# Editing a minibinder against an Alkalicoccobacillus decarboxylase

The target is 2-oxo-4-hydroxy-4-carboxy-5-ureidoimidazoline decarboxylase from Alkalicoccobacillus, or possibly one domain of it. The binder is a 77-residue minibinder.

Target sequence: MTKLTLTHVNQCSDEVFIEQLGAIYEHSSWVAKQVKNHRPFSSVTDLHLTMREAVGEAADQDKLHLLCAHPNLGEKIQMTDSSKQEQSQAGLTQLTAEEYEQFSTLNKQYMDRFKFPFIIAVKGKQKDEIYEQMNNRIHNSKDVEFHTALKEVDQIALLRLLDLIEEHEKS

Starting binder: QEWSDAEAVQAWRIAFIKLEENGMSEEEEEGFYSTSLEYWENDEMTPEEFYEKVVEMLEEFGNEELLELFKEIFEAL

Computed backbone of the complex, before any changes:
């Protein structure tokens, strides 16, 4: 799959921009719709920080929707291709039956407490570390966990942008 | 019906995704968002009360197709 160039991102129509970048934030194309007007971006990092700022300034209902749109960890149903690839790299698509039950129990407990799914950027982490972080974060206050989850969403968005967009190579 | 918060959140997520795919208007979308925020902020609101508020909201919009789909998703819990 050929990556997009930053030049293309900066010069394409609004419709193409939203089509190609609308899924960076899970089921939340409103982020791309808002930042398209801030073009041109000087770098992928500039684009990401602009998206992060748009999320940070959004109403709480938009932030909540963004969190709730994410699939549960280890869940095989209703995942985007990006989510499937991310969880596979962490070993979450090949759980034993016991491991699956443990994750399912924690997902349920987490959602019963916070009313949104557990969210973590899984790159560079294995399933045991992810499980440990679930057990630790379930004890956070509601406000702390809301902001922690949003930080993880922003990290996921950065990783997706880096996979999607090539910057000009410096040599 | 006696749902947990986790069941209600998951059903809501499935319903929102399916309704969005079937042409949910911006006004209906905003109604879902604001109702979800009310549920999230009110620790005393039960999943059943949340369900009832969404049903009432969809009835006010008059979209029988979305209302029926929403009810089917929750009844499958």
């Amino acid at each position: 799959m050929t990556k997009l160039t930053l030049t293309h991102v900066n010069q394409c129509s609004d419709e193409v921009f939203i089509e190609q970048l609308g899924a960076i934030y899970e089921h939340s194309s409103w982020v791309a719709k808002q930042v398209k007007n801030h073009r041109p971006f000087s770098s992928v990092t500039d684009l990401h920080l602009t998206m992060r700022e748009a999320v940070g300034e959004a109403a709480d209902q938009d932030k909540l929707h963004l969190l709730c749109a994410h699939p549960n960890l280890g869940e095989k149903i209703q995942m985007t291709d990006s989510s499937k690839q991310e969880q596979s790299q962490a070993g979450l698509t090949q759980l034993t039956a016991e491991e699956y039950e443990q994750f399912s129990t924690l997902n349920k407990q987490y959602m019963d407490r916070f009313k949104f799914p557990f969210i973590i950027a899984v790159k560079g982490k294995q399933k045991d570390e992810i499980y440990e972080q679930m057990n630790n974060r379930i004890h956070n206050s509601k406000d702390v966990e809301f902001h922690t989850a949003l930080k993880e969403v922003d990290q996921i968005a950065l990783l997706r942008l880096l996979d999607l967009i090539e910057e000009h190579e410096k040599s | 019906q006696e749902w947990s918060d986790a069941e209600a959140v998951q059903a809501w997520r499935i319903a929102f995704i399916k309704l969005e795919e079937n042409g949910m208007s911006e006004e209906e979308e905003e109604g879902f968002y604001s109702t979800s925020l009310e549920y999230w902020e009110n620790d005393e609101m039960t999943p059943e009360e949340f369900y009832e508020k969404v049903v009432e909201m969809l009835e006010e919009f008059g979209n029988e197709e979305l209302l029926e789909l929403f009810k089917e998703i929750f009844e499958a819990l």

The site spans the target's helical stretch from Asp60 to Ala69, the loop after it, and a patch around Met111, Lys115, Lys142 and Phe146. The binder meets it mainly with its first two helices. All structures and binding changes here come from a prediction model's assessment of each interface, and none is measured.

## Design 1: Y33R + D43G

Binder Tyr33, on helix 2, rests against target Gln61, Asp62 and His65, while loop residue Asp43 forms a salt bridge with target Lys142. Were the binder to take on Y33R + D43G, the predicted result would be a loss of binding. No reliable pose emerges. Glycine cannot keep the salt bridge, a plausible cost, though Arg33 may contribute.

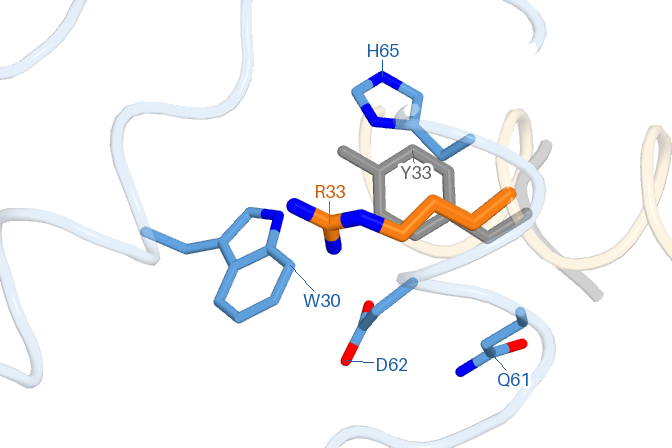
Y33R near target Gln61, Asp62 and His65, with the old side chain gray, the new one orange and target residues blue. Only one of the repeated predictions is pictured each time, with dashes for its possible hydrogen bonds; the text counts only contacts that most of the models share.

## Design 2: R13V + Y33T

Binder Arg13, on helix 1, lies along target Cys68 to Pro71 and hydrogen-bonds to the backbone of Ala69, His70 and Gln78. Tyr33 sits beside target His65. What is modeled here is R13V + Y33T, and it appears to leave binding about the same. Val13 reaches only Cys68 and Thr33 only His65. The contacts do not explain why so much can be shed. The starting binder remains the current lead.

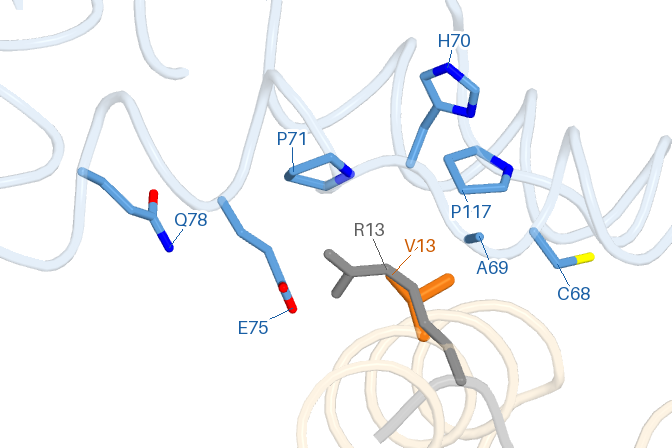
R13V beside target Cys68, Ala69, His70 and Pro71.

## Design 3: A6K + R13K

Binder Ala6, early in helix 1, nestles against target Lys108 and Met111, and Arg13 bonds to the target's backbone. Note: A6K + R13K is expected to weaken the complex greatly. The model cannot place the binder with confidence. Since valine was tolerated at 13, suspicion falls on a long, positive Lys6 next to target Lys108, but neither edit is isolated.

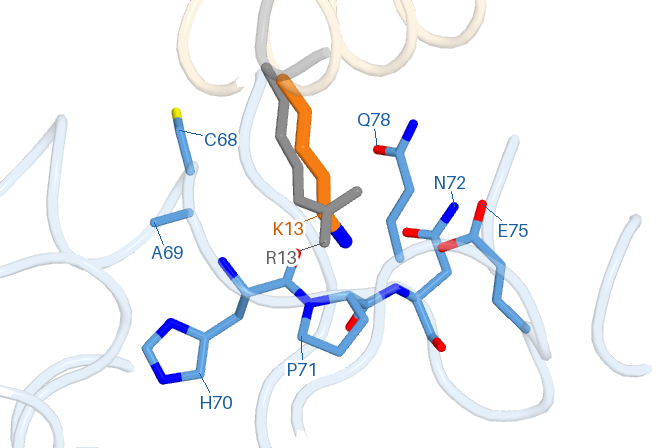
R13K near target Ala69, His70 and Glu75, overlaid on the earlier design's pose.

## Design 4: V9Y + Q10D

On helix 1, binder Val9 touches target Lys115 and Gln10 hydrogen-bonds to target Glu75. With V9Y + Q10D in place, predicted binding falls. The pose is uncertain. Tyrosine may be too bulky, or aspartate may be repelled by Glu75.

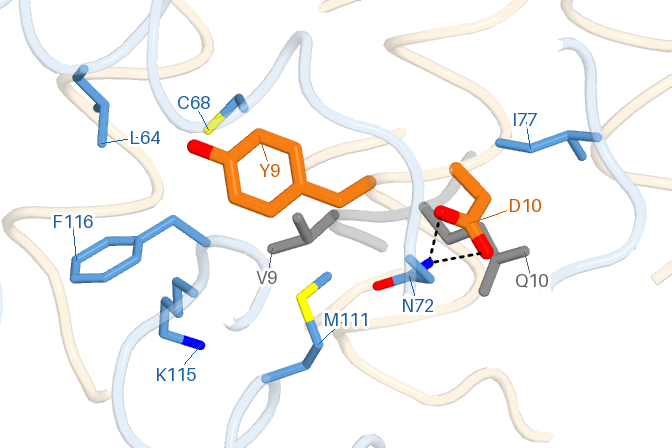
V9Y + Q10D among target Cys68, Asn72, Met111 and Lys115.

## Design 5: A6T + K18R

Binder Ala6 contacts target Lys108 and Met111, whereas Lys18, further along helix 1, only grazes target Gln78. The computed binding outcome for A6T + K18R, relative to the current lead, is a loss. No dependable pose results. Branched threonine may suit the helix less well than alanine, though Arg18 cannot be excluded.

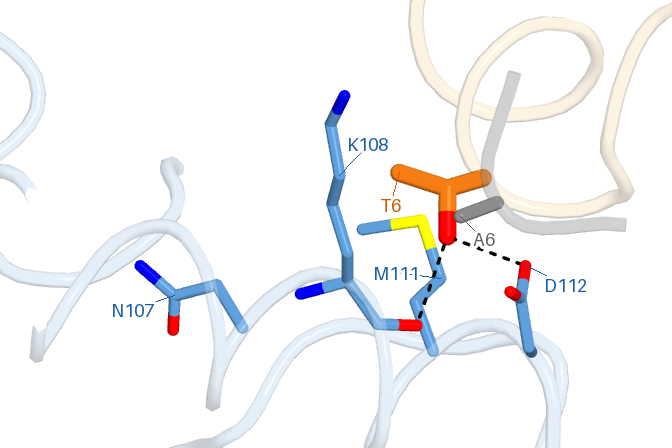
A6T near target Lys108, Met111 and Asp112.

## Design 6: W40I

Binder Trp40, on helix 2, sits among target Leu64, Phe116, Lys142 and Phe146 and hydrogen-bonds to the backbone of Phe114. For the binder carrying W40I, the predicted association is strongly disfavored relative to the current lead. The model settles on no convincing pose. This single edit marks Trp40 as a likely anchor: isoleucine is also hydrophobic, but lacks both the broad ring and its hydrogen-bonding NH.

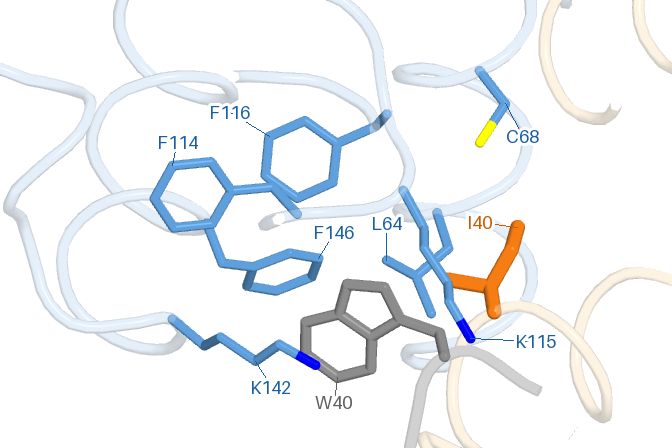
W40I among target Leu64, Phe114, Phe116, Lys142 and Phe146.

## Design 7: A6Q + Y39F

Binder Ala6 lies by target Met111. Tyr39, on helix 2, leans on target Lys115 and shares a backbone hydrogen bond with it. Were the binder to take on A6Q + Y39F, the modeled result would be a large loss of binding. Its placement becomes unreliable. Phenylalanine could keep both the ring contact and the backbone bond, so the contacts offer no clear cause.

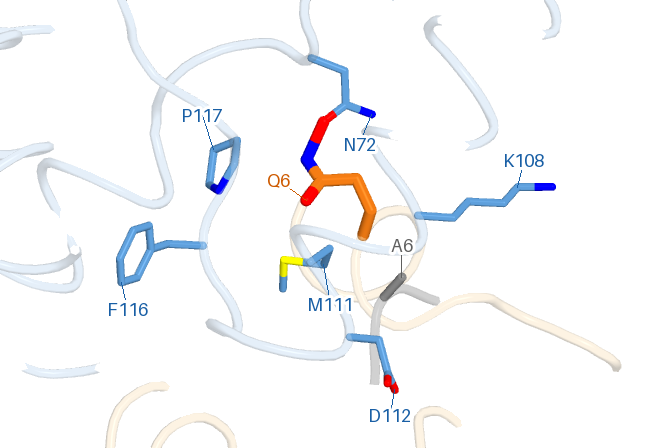
A6Q near target Lys108, Met111 and Asp112.

## Design 8: D5V + Q10D

Binder Asp5, at the start of helix 1, touches target Asp112 and Lys115, and Gln10 bonds to target Glu75. The model suggests that D5V + Q10D enhances binding. Val5 keeps both neighbors and Asp10 hydrogen-bonds to target Asn72, while Arg13 loses some contact with Ala69 and His70. Removing a negative charge beside Asp112 may help, although the edits share the credit. Q10D is evidently tolerable, which points toward V9Y as the trouble in design 4. This becomes the current lead.

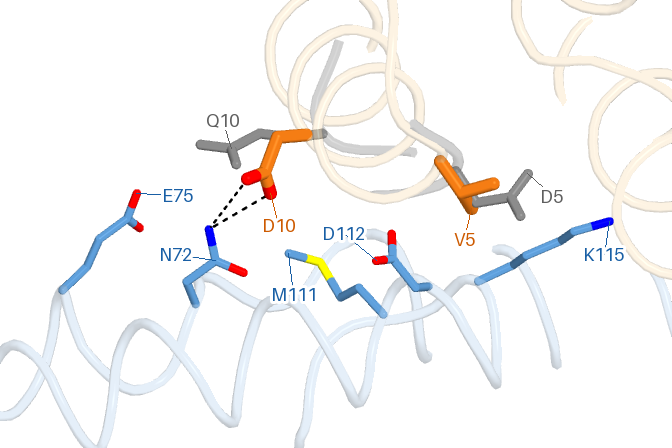
D5V + Q10D with target Asn72, Glu75, Asp112 and Lys115.

## Design 9: L37Y

Binder Leu37, on helix 2, lies against target Asp60, Gln61 and Leu64. Note: L37Y is expected to strengthen the complex. Tyr37 meets the same residues, and Arg13 regains contact with target His70. A broad ring with a polar tip plausibly covers this partly polar, partly hydrophobic surface better. L37Y joins the current lead.

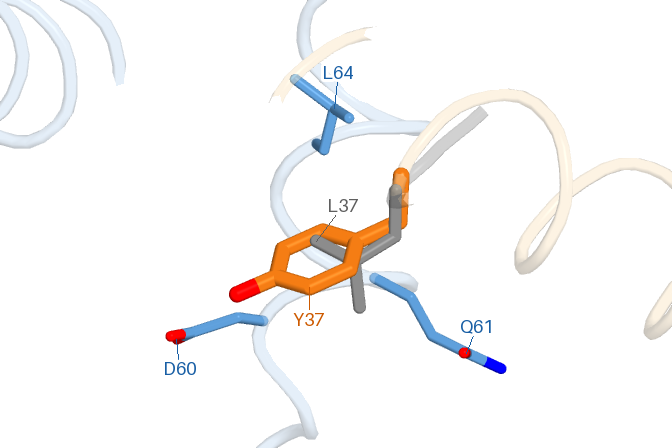
L37Y against target Asp60, Gln61 and Leu64.

## Design 10: Y33N + S36L

Binder Tyr33 contacts target Gln61 and Asp62 and now hydrogen-bonds to His65. One turn along, Ser36 scarcely reaches target Leu64. With Y33N + S36L in place, predicted binding rises. Asn33 keeps the His65 bond, and Leu36 settles onto target Leu64 and Cys68. Binder Val9 also gains Cys68, while Trp40 loses Phe116 and Arg13 its bond to His70. Added hydrophobic burial is a likely reason, though neither edit is tested alone. Both are carried forward.

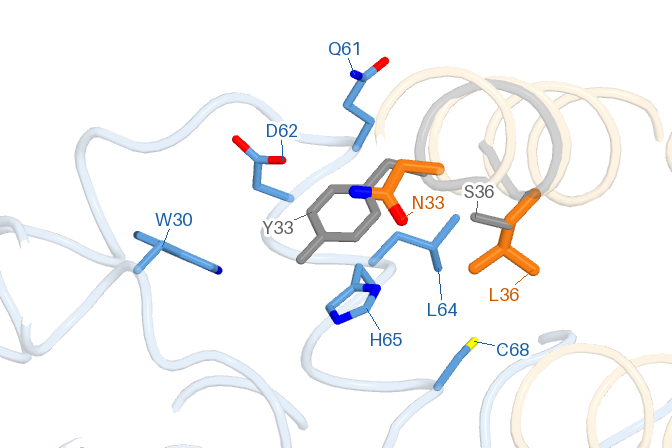
Y33N + S36L facing target Gln61, Leu64, His65 and Cys68.

## Design 11: V5L + D43K

Binder Val5 touches target Met111, Asp112 and Lys115, and Asp43 pairs with target Lys142. The predicted binding outcome for V5L + D43K, against the current lead, is a large loss. No trustworthy pose is found. Turning a salt bridge into two facing lysines is the probable cause, consistent with design 1, but the larger Leu5 may also matter.

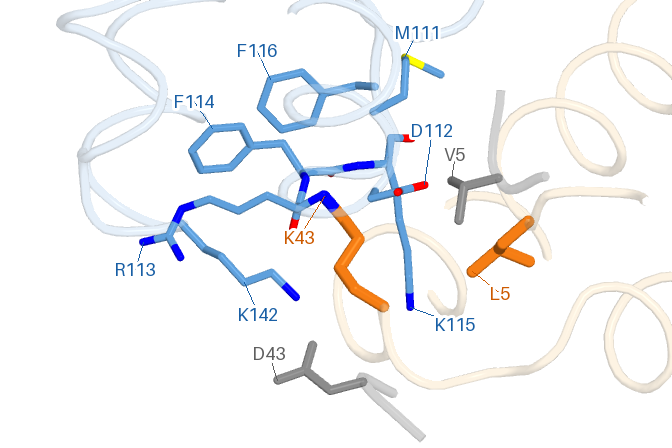
V5L + D43K near target Asp112, Lys115 and Lys142, overlaid on the earlier design's pose.

## Design 12: A6Q

In the current lead, binder Ala6 contacts only target Met111. For the binder carrying A6Q, the predicted association is on par with the current lead. Gln6 keeps Met111 and reaches Asn72 without evident benefit, so the edit is not kept. Position 6 apparently has room here. That shifts suspicion in design 7 toward Y39F, although the surrounding binder has since changed.

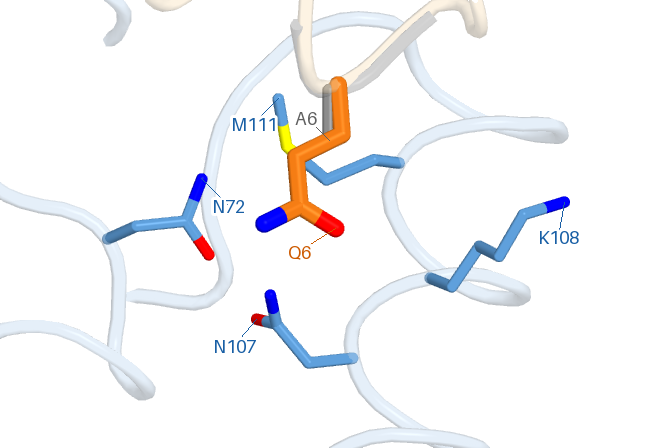
A6Q near target Asn72 and Met111.

## Design 13: F16W + M45V

Binder Phe16, on helix 1, rests on target His65, and loop residue Met45 brushes target Lys115. Were the binder to take on F16W + M45V, the computed result would be weaker binding. Trp16 adds target His27, Val45 makes no lasting contact, and Asp43 gains a salt bridge to Lys115. These mostly added contacts do not account for the decline.

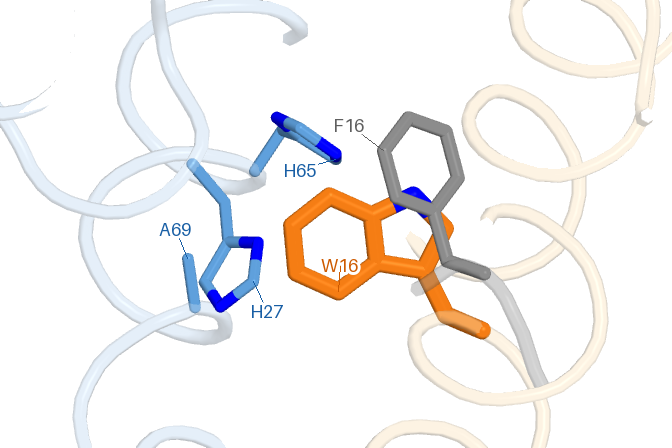
F16W beside target His27, His65 and Ala69.

## Design 14: Y37R

Binder Tyr37 covers target Asp60, Gln61 and Leu64. What is modeled in this case is Y37R, and it appears to impair binding severely. The binder has no well-defined placement. Despite the nearby acidic Asp60, arginine fares worse than tyrosine, and leucine also held a pose here, suggesting that nonpolar packing matters more than opposite charge.

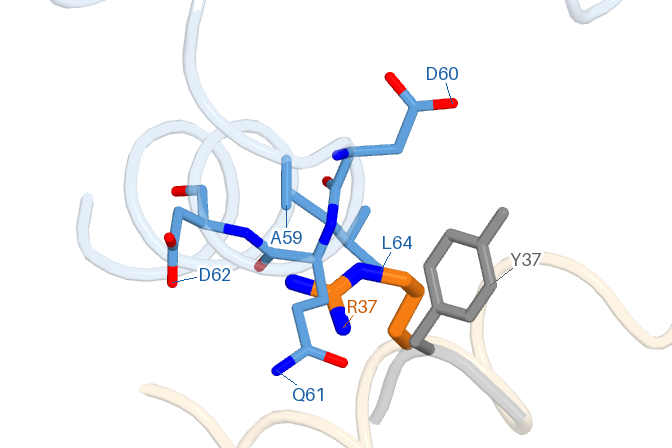
Y37R near target Asp60, Gln61 and Leu64, overlaid on the earlier design's pose.

## Design 15: Y39D + N42A

Binder Tyr39 and loop residue Asn42 each share a backbone hydrogen bond with target Lys115, and Tyr39 also presses against it. Note: Y39D + N42A is expected to weaken the complex sharply. Neither new residue keeps a stable target contact, although Trp40 picks up Lys115 and Phe116. The lysine seems better held by a ring and backbone bonds than by a nearby negative charge.

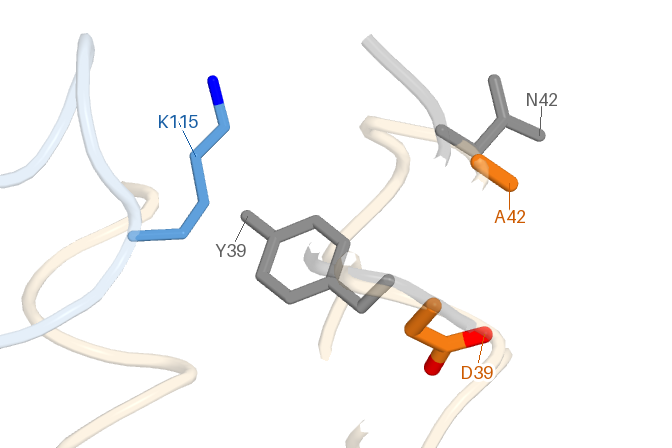
Y39D + N42A around target Lys115.

## Design 16: S34Y + L36P

On helix 2, binder Ser34 just skims target Gln61, while Leu36 covers target Leu64 and Cys68. With S34Y + L36P in place, predicted binding falls steeply. No credible pose remains. Proline probably removes the leucine packing and distorts the helix carrying Tyr37 and Trp40, leaving the effect of Tyr34 unknown.

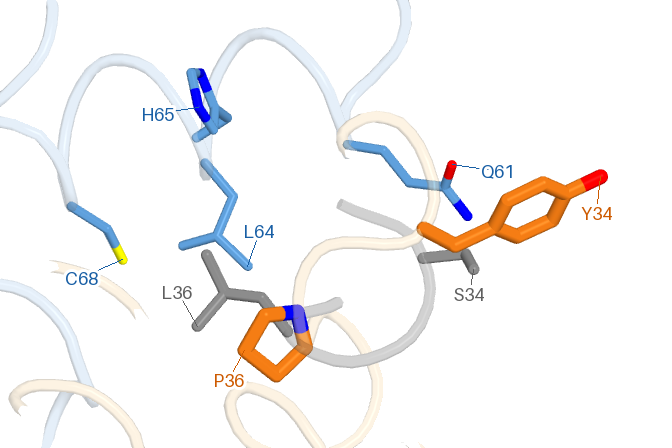
S34Y + L36P near target Gln61, Leu64, His65 and Cys68.

## What the target wants from a binder

The best overall is design 10, carrying D5V + Q10D + Y33N + S36L + L37Y. It is predicted to bind far better than the start, with a confidently modeled interface.

Final binder: QEWSVAEAVDAWRIAFIKLEENGMSEEEEEGFNSTLYEYWENDEMTPEEFYEKVVEMLEEFGNEELLELFKEIFEAL

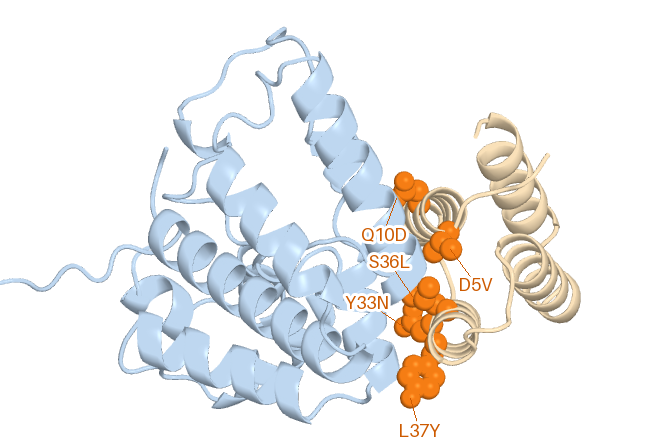
The final complex, with the target pale blue, the binder pale orange and side chains that differ from the start as orange spheres.

The predictions favor a hydrophobic and aromatic face on binder helix 2 around target Leu64. Single edits give the firmest support, for tryptophan at 40 and tyrosine at 37. Paired edits support leucine at 36 and a compact hydrogen-bonding asparagine at 33, facing target His65. They also favor keeping binder Tyr39 and Asn42 against target Lys115, and an acidic residue at 43 opposite target Lys142.

On helix 1, the favored arrangement has valines at 5 and 9 near target Met111, Asp10 by target Asn72, and Trp12 and Phe16 on target His65. Binder Arg13 ends up paired with target Glu75, though an earlier design tolerates valine there. Position 6 accepts alanine or glutamine in the final setting.

The predictions most clearly disfavor isoleucine at 40 and arginine at 37. Less directly, they argue against lysine at 6 or 43, a bulky ring at 9, replacing Tyr39, and proline within helix 2. Extra contacts alone do not guarantee better predicted binding.